The target was the transcriptional regulator MntR from Sutterella sp. AM11-39.

Target sequence: MSFASNPLIQQGTTTDHNGLTAIQADYLEIIYEELLVNGSARGCAIAKAANVTRSTVTSTMRALKEMGFIHYEPYGTITLTEKGLSTAKDLRRRRQAIEAFFTDIFGTPPQIARELADMNKHGAPDKMVSSLQRLTRFIRAHKDEWLAWERQEASEKPHA

Starting nanobody, numbered sequentially along the chain: QVQLQESGGGLVQAGGSLRLSCAASGRTDGIIVLGWFRQAPGKEREFVAAILTTRGRTKYVDSVKGRFTISRDNSKNTVYLEMNSLKPEDTAVYYCGADDDGVVTVSDEEWYGYWGQGTQVTVSS

Backbone model:
């Protein structure tokens, strides 16, 4: 049975607690980066950055506008609302937190860690992401204690 | 808290090259942007170049495009400014800046929450 024939995998588009799909979250981050770098975001630049058609960008921009994340005028520039800016910054933080957890704690190869972070950044609950960040910082700060504890756990297997 | 330390400044002949380094330490895992600014005597601090920590997007002031390159080494928490074809007009104290709170544009110095002490670059004619 292949991934291509599994209806759950092909049908699944989840939204996060802000109502964003994974695609919408990616576009919001791209808009944020365009604003950071160029001071403005235009549909053609977004289309190039996302490697999609301008018509695809237009439909996504309308959805983001209707949800209150961006200010968008046809043929005009795109800007972030206060909600859009805070959400875009949160998405970057979430991606960085998840990626760091996999690379620094599990030793996951960087390209795989980036893929895992991209898949999970928009849908992971806030409390889970915060917990990953705190756990990552704790383990980094107490690495020797962590390794000693793991060795102890492995040696205490029950035989009774 | 983030601490930044610049190095690599010095005296160089016009047409020469220098490589500036900025080492970041402390709570660096939240940094969004790293940038280089410069200040010549009697002038305001001006933007030179910036790099985003995600995807490595860069921006340069027009006067250095094609001559300066900003890059980043994640394993050492270090950002570099490779300066080629230096001109006397490039003479300034060069400052490294960083921000972890998000900015509207990377060229606005008021966005940067952390600064180094600066390193002098002098280009003689």
């Amino acid at each position: 049975m292949s991934f291509a024939s599994n209806p759950l995998i092909q049908q699944g588009t989840t939204t996060d607690h802000n109502g964003l799909t994974a695609i919408q979250a990616d576009y919001l981050e791209i808009i944020y980066e365009e604003l950071l770098v160029n001071g403005s975001a235009r549909g053609c630049a977004i289309a190039k950055a996302a490697n999609v058609t301008r018509s695809t960008v237009t439909s996504t921009m309308r959805a983001l506008k209707e949800m209150g994340f961006i200010h968008y005028e046809p043929y005009g520039t795109i800007t972030l609302t206060e909600k859009g800016l805070s959400t875009a910054k949160d998405l970057r933080r979430r991606r960085q937190a998840i990626e760091a957890f996999f690379t620094d704690i599990f030793g996951t190869p960087p390209q795989i860690a980036r893929e895992l972070a991209d898949m999970n950044k928009h849908g992971a609950p806030d409390k889970m992401v915060s917990s990953l960040q705190r756990l990552t910082r704790f383990i980094r700060a107490h690495k020797d204690e962590w390794l000693a504890w793991e060795r102890q756990e492995a040696s205490e297997k029950p035989h009774a | 808290q983030v601490q930044l330390q610049e190095s690599g400044g010095g005296l160089v002949q016009a047409g020469g090259s220098l490589r500036l380094s900025c080492a970041a330490s402390g709570r660096t895992d939240g940094i969004i942007v790293l940038g280089w600014f410069r200040q010549a005597p009697g002038k305001e601090r001006e933007f030179v170049a910036a790099i985003l920590t995600t995807r490595g997007r860069t921006k340069y002031v027009d006067s250095v495009k094609g001559r300066f390159t900003i890059s980043r080494d994640n394993s050492k928490n270090t950002v570099y400014l490779e300066m080629n074809s230096l001109k006397p007009e490039d003479t300034a104290v060069y400052y490294c800046g960083a921000d972890d709170d998000g900015v509207v544009t990377v060229s606005d110095e008021e966005w940067y929450g952390y600064w180094g002490q600066g390193t002098q670059v002098t280009v003689s004619s």

None of these binders was made or tested; every structure and outcome is a prediction.

The first variant combined Arg27Gln in CDR1 with Gly102Ile in CDR3, and it scored about level with the starting design. Gln27 removed a positive charge from beside the target's Arg137, and the binder's Asp29 gained a salt bridge to target Arg140. Where glycine had made little contact, Ile102 leaned on target Leu36 and formed a backbone hydrogen bond to target Tyr32. These plausible contacts brought no net benefit, so the starting design remained the incumbent.

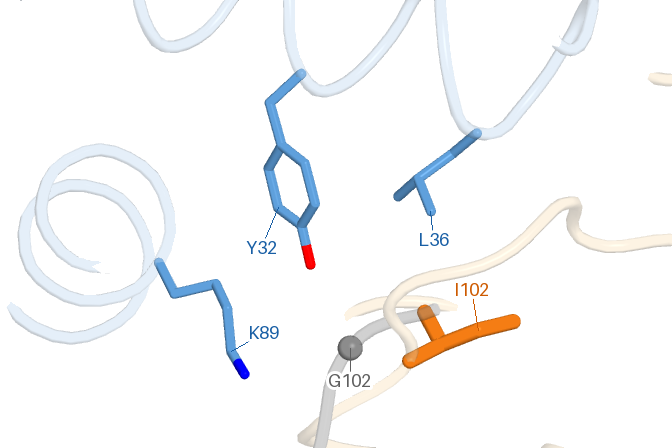
Gly102Ile is shown near Tyr32, Leu36 and Lys89, with the old side chain in gray, the new one in orange and target residues in blue. In every panel, a dashed line is a polar contact in that particular model; the discussion ignores those that don't recur across predictions.

With Arg57Phe in CDR2, the modelled interface deteriorated sharply. Arg57 had formed a salt bridge with the target's Glu34, which a neutral aromatic ring cannot do. The variant could not be placed reliably on the target, suggesting that this charge pair helped anchor the binder.

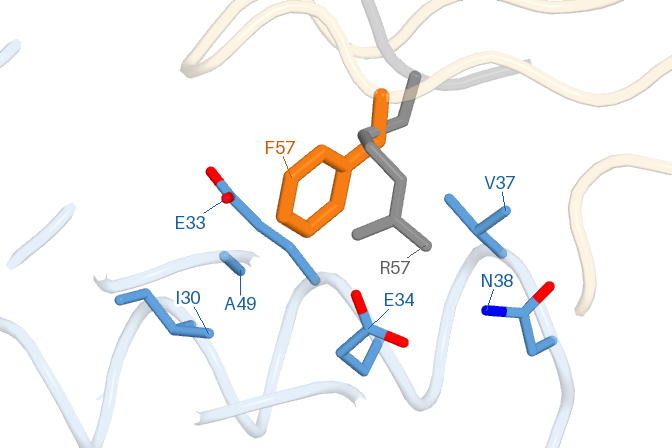
Arg57Phe is shown with target Glu33, Glu34, Val37 and Asn38.

Ile32Gln, in CDR1, was predicted to diminish binding. The isoleucine had rested against target Arg92, whose long side chain offers a nonpolar surface as well as a charge. A polar amide probably suited that surface less well, though no dependable model of the complex emerged to confirm it.

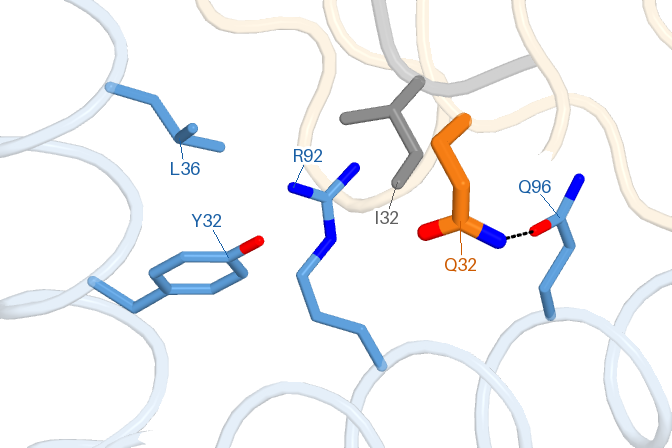
Ile32Gln appears among target Tyr32, Leu36, Arg92 and Gln96.

Next, Thr53His in CDR2 and Thr105Trp in CDR3 together scored far below the incumbent. Thr53 had only grazed target Arg92 and Gln96, and Thr105 had just reached target Leu35, Leu36 and Gly39. The larger rings may have lacked room, but the variant's placement was uncertain, and neither change could be blamed individually.

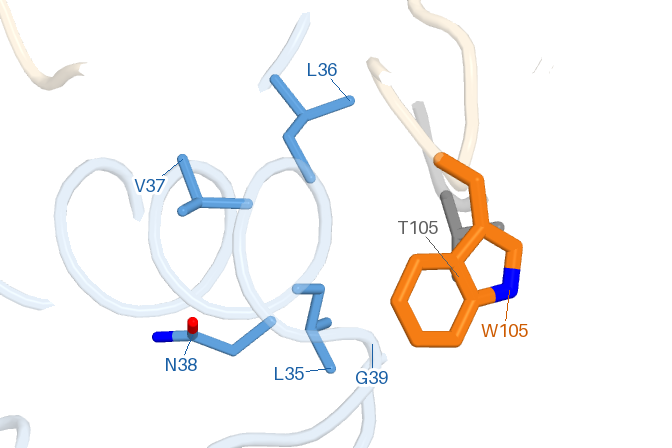
Thr105Trp is drawn beside the target segment from Leu35 to Gly39.

A variant carrying Ile32Trp, Arg55Asn, Arg57Lys and Gly102Trp was predicted to diminish binding greatly. The binder's Arg55 had lain against target Ile30 and formed a salt bridge with target Glu33, a pairing unavailable to asparagine. Lysine kept the charge at 57 with a shorter reach, while both tryptophans added bulk. Without a trustworthy structure, the cause stayed unresolved.

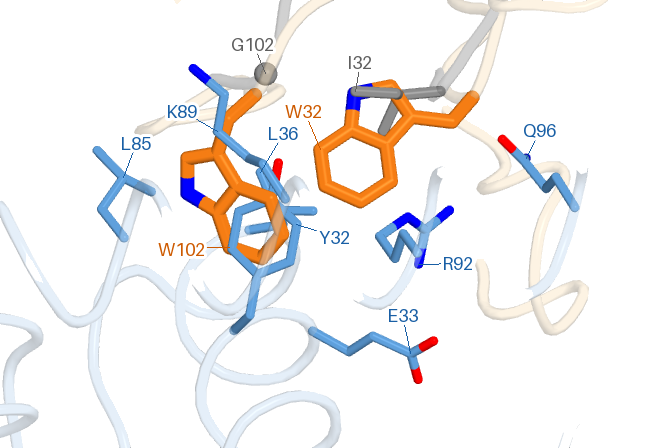
Gly102Trp and Ile32Trp are overlaid on the earlier design's pose, near target Tyr32, Leu36, Lys89 and Arg92.

Asp29Glu, Arg55Thr, Arg57Ile and Thr105Ile came next, and the modelled interface deteriorated severely. No convincing binding arrangement remained. Neutralizing both CDR2 arginines opposite the target's acidic Glu33 and Glu34 was a likely reason, although the other changes may have contributed.

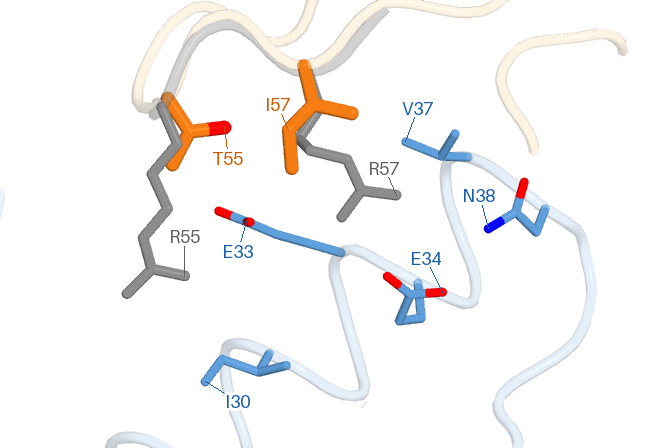
Arg55Thr and Arg57Ile are superimposed on the earlier pose, with target Ile30, Glu33, Glu34 and Val37.

The combination of Arg27Ile, Leu52Tyr, Thr105Asn and Val106Pro also scored far below the incumbent. Leu52 had nestled against target Glu33, Leu36 and Val37, and Val106 had shared a backbone-to-backbone hydrogen bond with Leu36. Tyrosine needs more space, and proline restricts the backbone and lacks an amide hydrogen. Either could have disturbed the fit, but the predicted complex was too uncertain to tell.

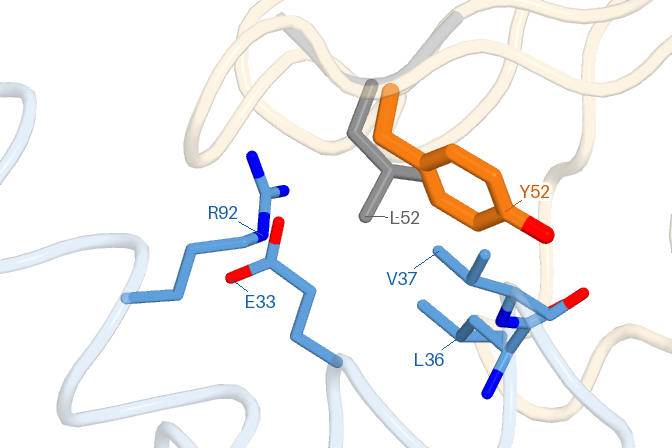
Leu52Tyr is shown with target Glu33, Leu36, Val37 and Arg92.

Arg27Gln, Arg57His, Lys59Ile and Gly102Phe were together predicted to diminish binding substantially. Histidine, being mostly neutral, was a doubtful substitute in the salt bridge to target Glu34. Nor could an isoleucine side chain reproduce the hydrogen bond from Lys59 to the backbone of target Val37. This variant had no well-defined position on the target, and the starting design stayed the incumbent.

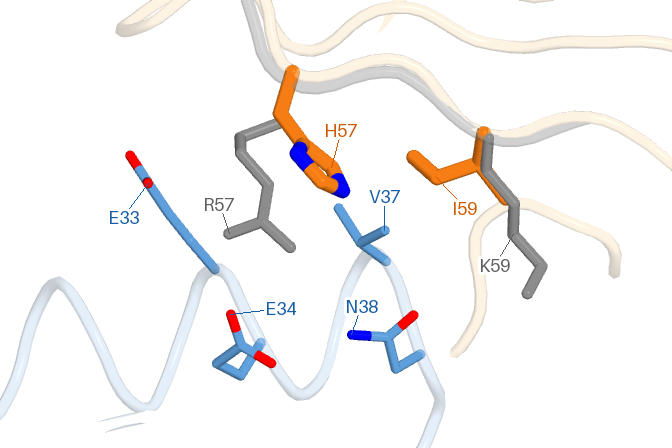
Arg57His and Lys59Ile are laid onto the earlier pose, beside target Glu34, Val37 and Asn38.

With Gly30Asp in CDR1 and Thr54Ala in CDR2, the modelled interface improved. Position 30, previously without a steady contact, now brushed target Arg93 and Gln133, and neighboring Asp29 of the binder gained a salt bridge to target Arg140. Ala54 gave up threonine's hydrogen bond to target Arg92 and its contact with Arg95, yet still lay against Arg92. The hydroxyl therefore seemed dispensable, though the credit could not be divided between the changes. Both were carried forward.

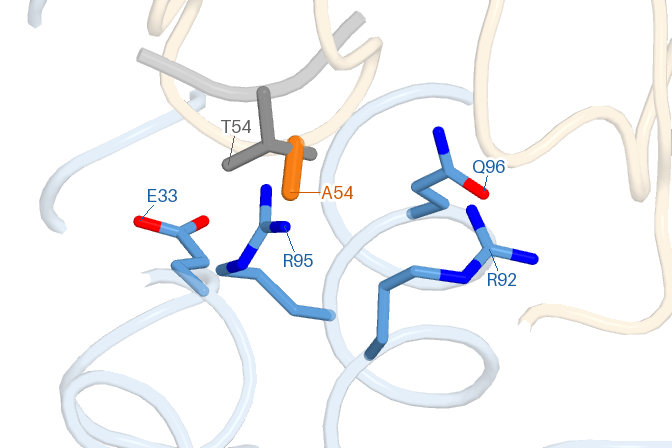
Thr54Ala appears with target Glu33, Arg92, Arg95 and Gln96.

Ala54Asp with Arg55Ser left predicted binding essentially unchanged. Asp54 formed salt bridges with target Arg92, Arg95 and Arg114, but sat near the target's acidic Glu29 and Glu99. Ser55 exchanged arginine's salt bridges to target Glu29 and Glu33 for a hydrogen bond to Glu33, while removing a positive charge near target Arg95 and Lys121. On this surface of mixed charge, gains and losses may have cancelled. The incumbent was kept.

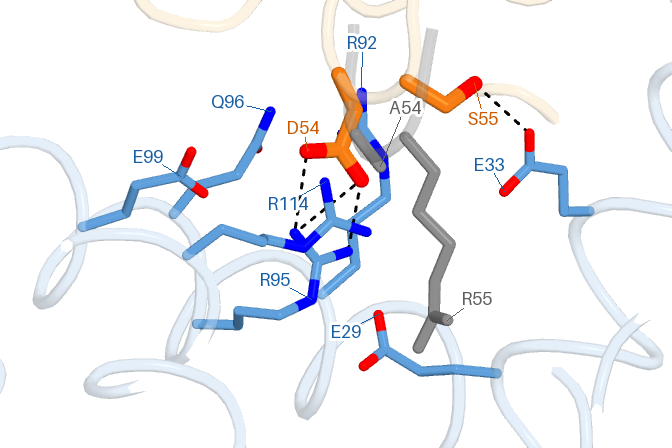
Ala54Asp and Arg55Ser are drawn with target Glu29, Glu33, Arg92, Arg95, Glu99 and Arg114.

A variant with Asp29Tyr, Arg55Ala, Arg57Leu and Thr105Asp scored far below the incumbent. It removed the charges that had paired Asp29 with target Arg137 and Arg140, and the CDR2 arginines with target Glu29, Glu33 and Glu34. Losing so much complementary charge plausibly explained why no reliable complex was found.

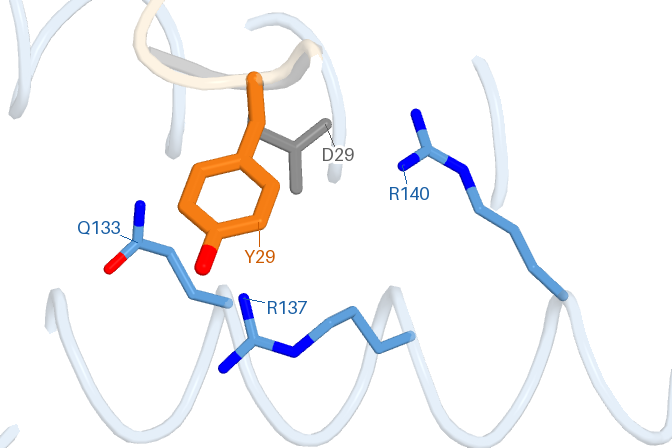
Asp29Tyr is overlaid on the earlier pose, near target Gln133, Arg137 and Arg140.

In CDR3, Val103Thr and Val106Gly were predicted to diminish binding. Position 103 made only faint contact before and after. Gly106 kept the backbone hydrogen bond to target Leu36 but lost valine's nonpolar contact with it, hinting that the side chain mattered too. Neither change was retained.

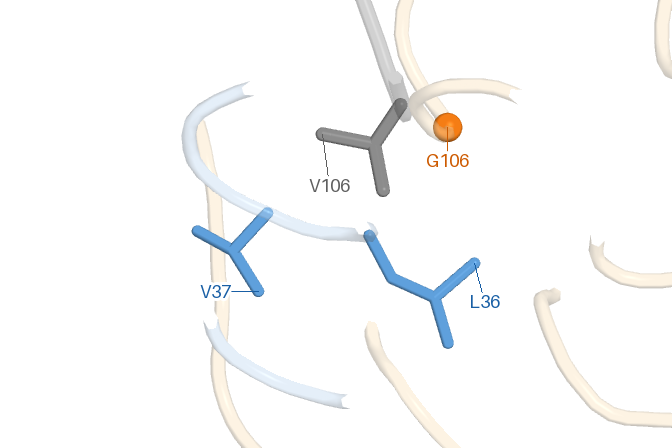
Val106Gly is shown beside target Leu36 and Val37.

Val103Asn, on its own, was predicted to boost binding. Valine had merely skimmed target Leu85 and Lys89, whereas asparagine formed a hydrogen bond with Lys89. An amide oxygen is a natural partner for lysine's charged tip, which probably accounted for the gain. This variant became the incumbent.

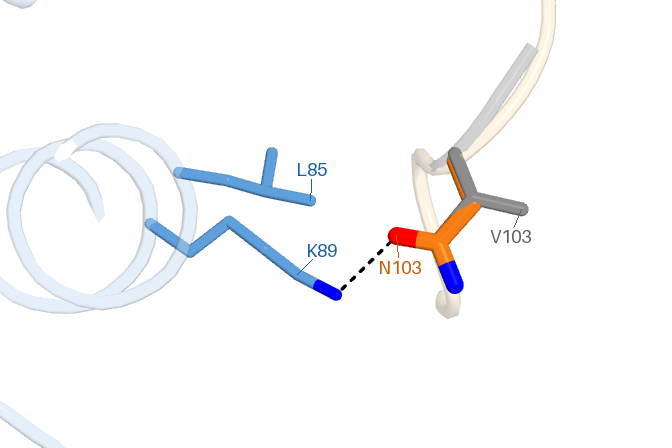
Val103Asn appears with target Leu85 and Lys89.

When Asp101Tyr and Gly102Ala were introduced in CDR3, the modelled interface deteriorated sharply. Asp101 had held target Lys89 through both a salt bridge and a backbone hydrogen bond, and tyrosine kept neither. Ala102 preserved glycine's backbone hydrogen bond to target Tyr32. The contacts thus pointed toward position 101, without clearing the alanine.

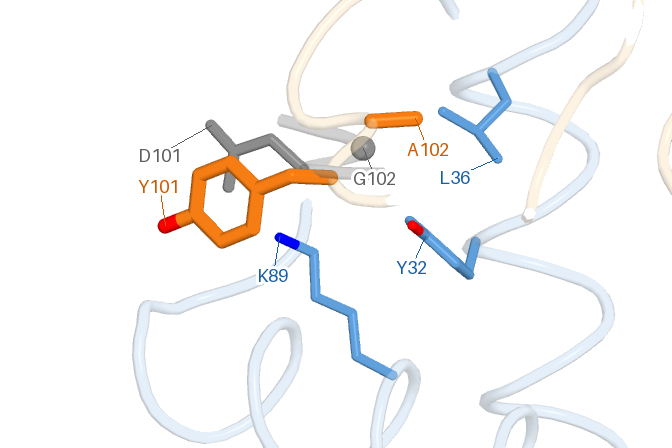
Gly102Ala and Asp101Tyr are drawn with target Tyr32, Leu36 and Lys89.

Leu52Phe paired with Thr105Ser scored far below the incumbent. Phe52 still met target Leu36 and Val37 but no longer Glu33, and Ser105 scarcely reached Leu36, on which threonine had rested. Elsewhere, the binder's Val106 lost its packing against Leu36, and Thr53 its hydrogen bond to target Arg92. These seemingly conservative changes appeared to loosen both CDR2 and CDR3, and were dropped.

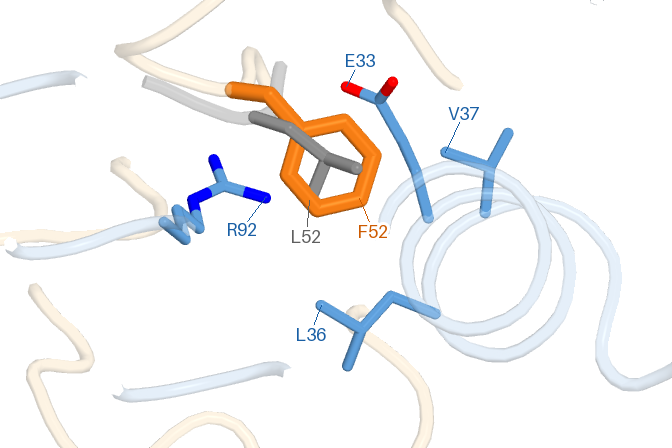
Leu52Phe is shown among target Glu33, Leu36, Val37 and Arg92.

Asp101Lys, Val104Ser, Thr105Val and Ser107Thr, all in CDR3, scored above the incumbent and were kept. Lys101 lost the salt bridge to target Lys89 but retained the backbone hydrogen bond, so the missing salt bridge alone was unlikely to explain the earlier tyrosine result. Val105 settled against target Gly39 instead of Leu36, while positions 104 and 107 still made little or no contact. The binder's Ile32 gained a backbone hydrogen bond to target Arg92, but its Asp29 let go of target Arg137, and its Lys59 lost the hydrogen bond to target Val37. This mixed exchange did not clearly explain the gain.

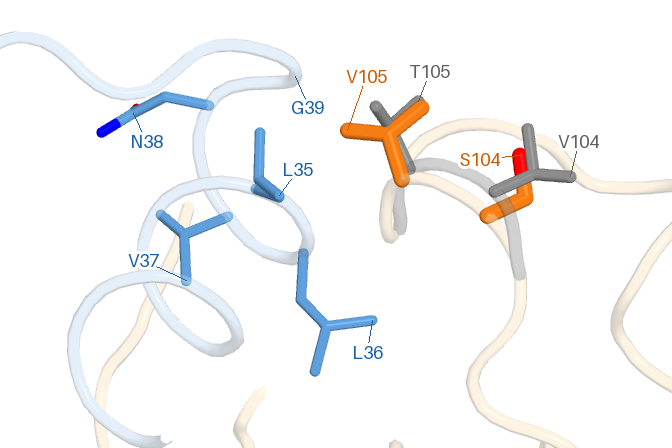
Thr105Val and Val104Ser are drawn along the target segment from Leu35 to Gly39.

That variant was the best overall and scored far above the starting design. It carried Gly30Asp, Thr54Ala, Asp101Lys, Val103Asn, Val104Ser, Thr105Val and Ser107Thr.

Final sequence: QVQLQESGGGLVQAGGSLRLSCAASGRTDDIIVLGWFRQAPGKEREFVAAILTARGRTKYVDSVKGRFTISRDNSKNTVYLEMNSLKPEDTAVYYCGADDKGNSVVTDEEWYGYWGQGTQVTVSS

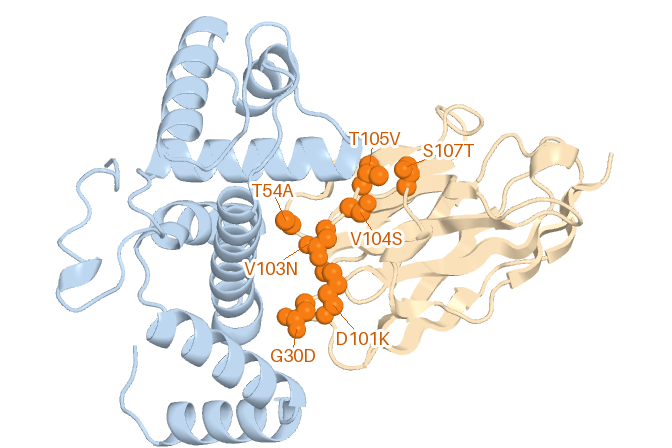
The whole final complex is shown with the target in pale blue, the binder in pale orange and the side chains that differ from the start as orange spheres.

For this target, the predictions favored a CDR2 that matched the acidic helix with positive charge, above all Arg57 opposite target Glu34. Arg55 paired with target Glu29, Glu33 and Asp118, and its replacement was tolerated only as serine alongside Asp54. They also favored moderately sized aliphatic side chains, with Leu52 and Val106 against target Leu36 and Ile32 against target Arg92, where a small Ala54 sufficed as well.

Among the binder's polar contacts, Asn103 to target Lys89 had the clearest support as an addition. The best model also kept Asp29 paired with target Arg140, and backbone hydrogen bonds from binder positions 101, 102 and 106 to target Lys89, Tyr32 and Leu36, respectively. The predictions argued against neutralizing Arg57 or putting glutamine at binder position 32 and, on the less certain evidence of combined changes, against aromatic rings at 52, 101 or 105 and glycine or proline at 106.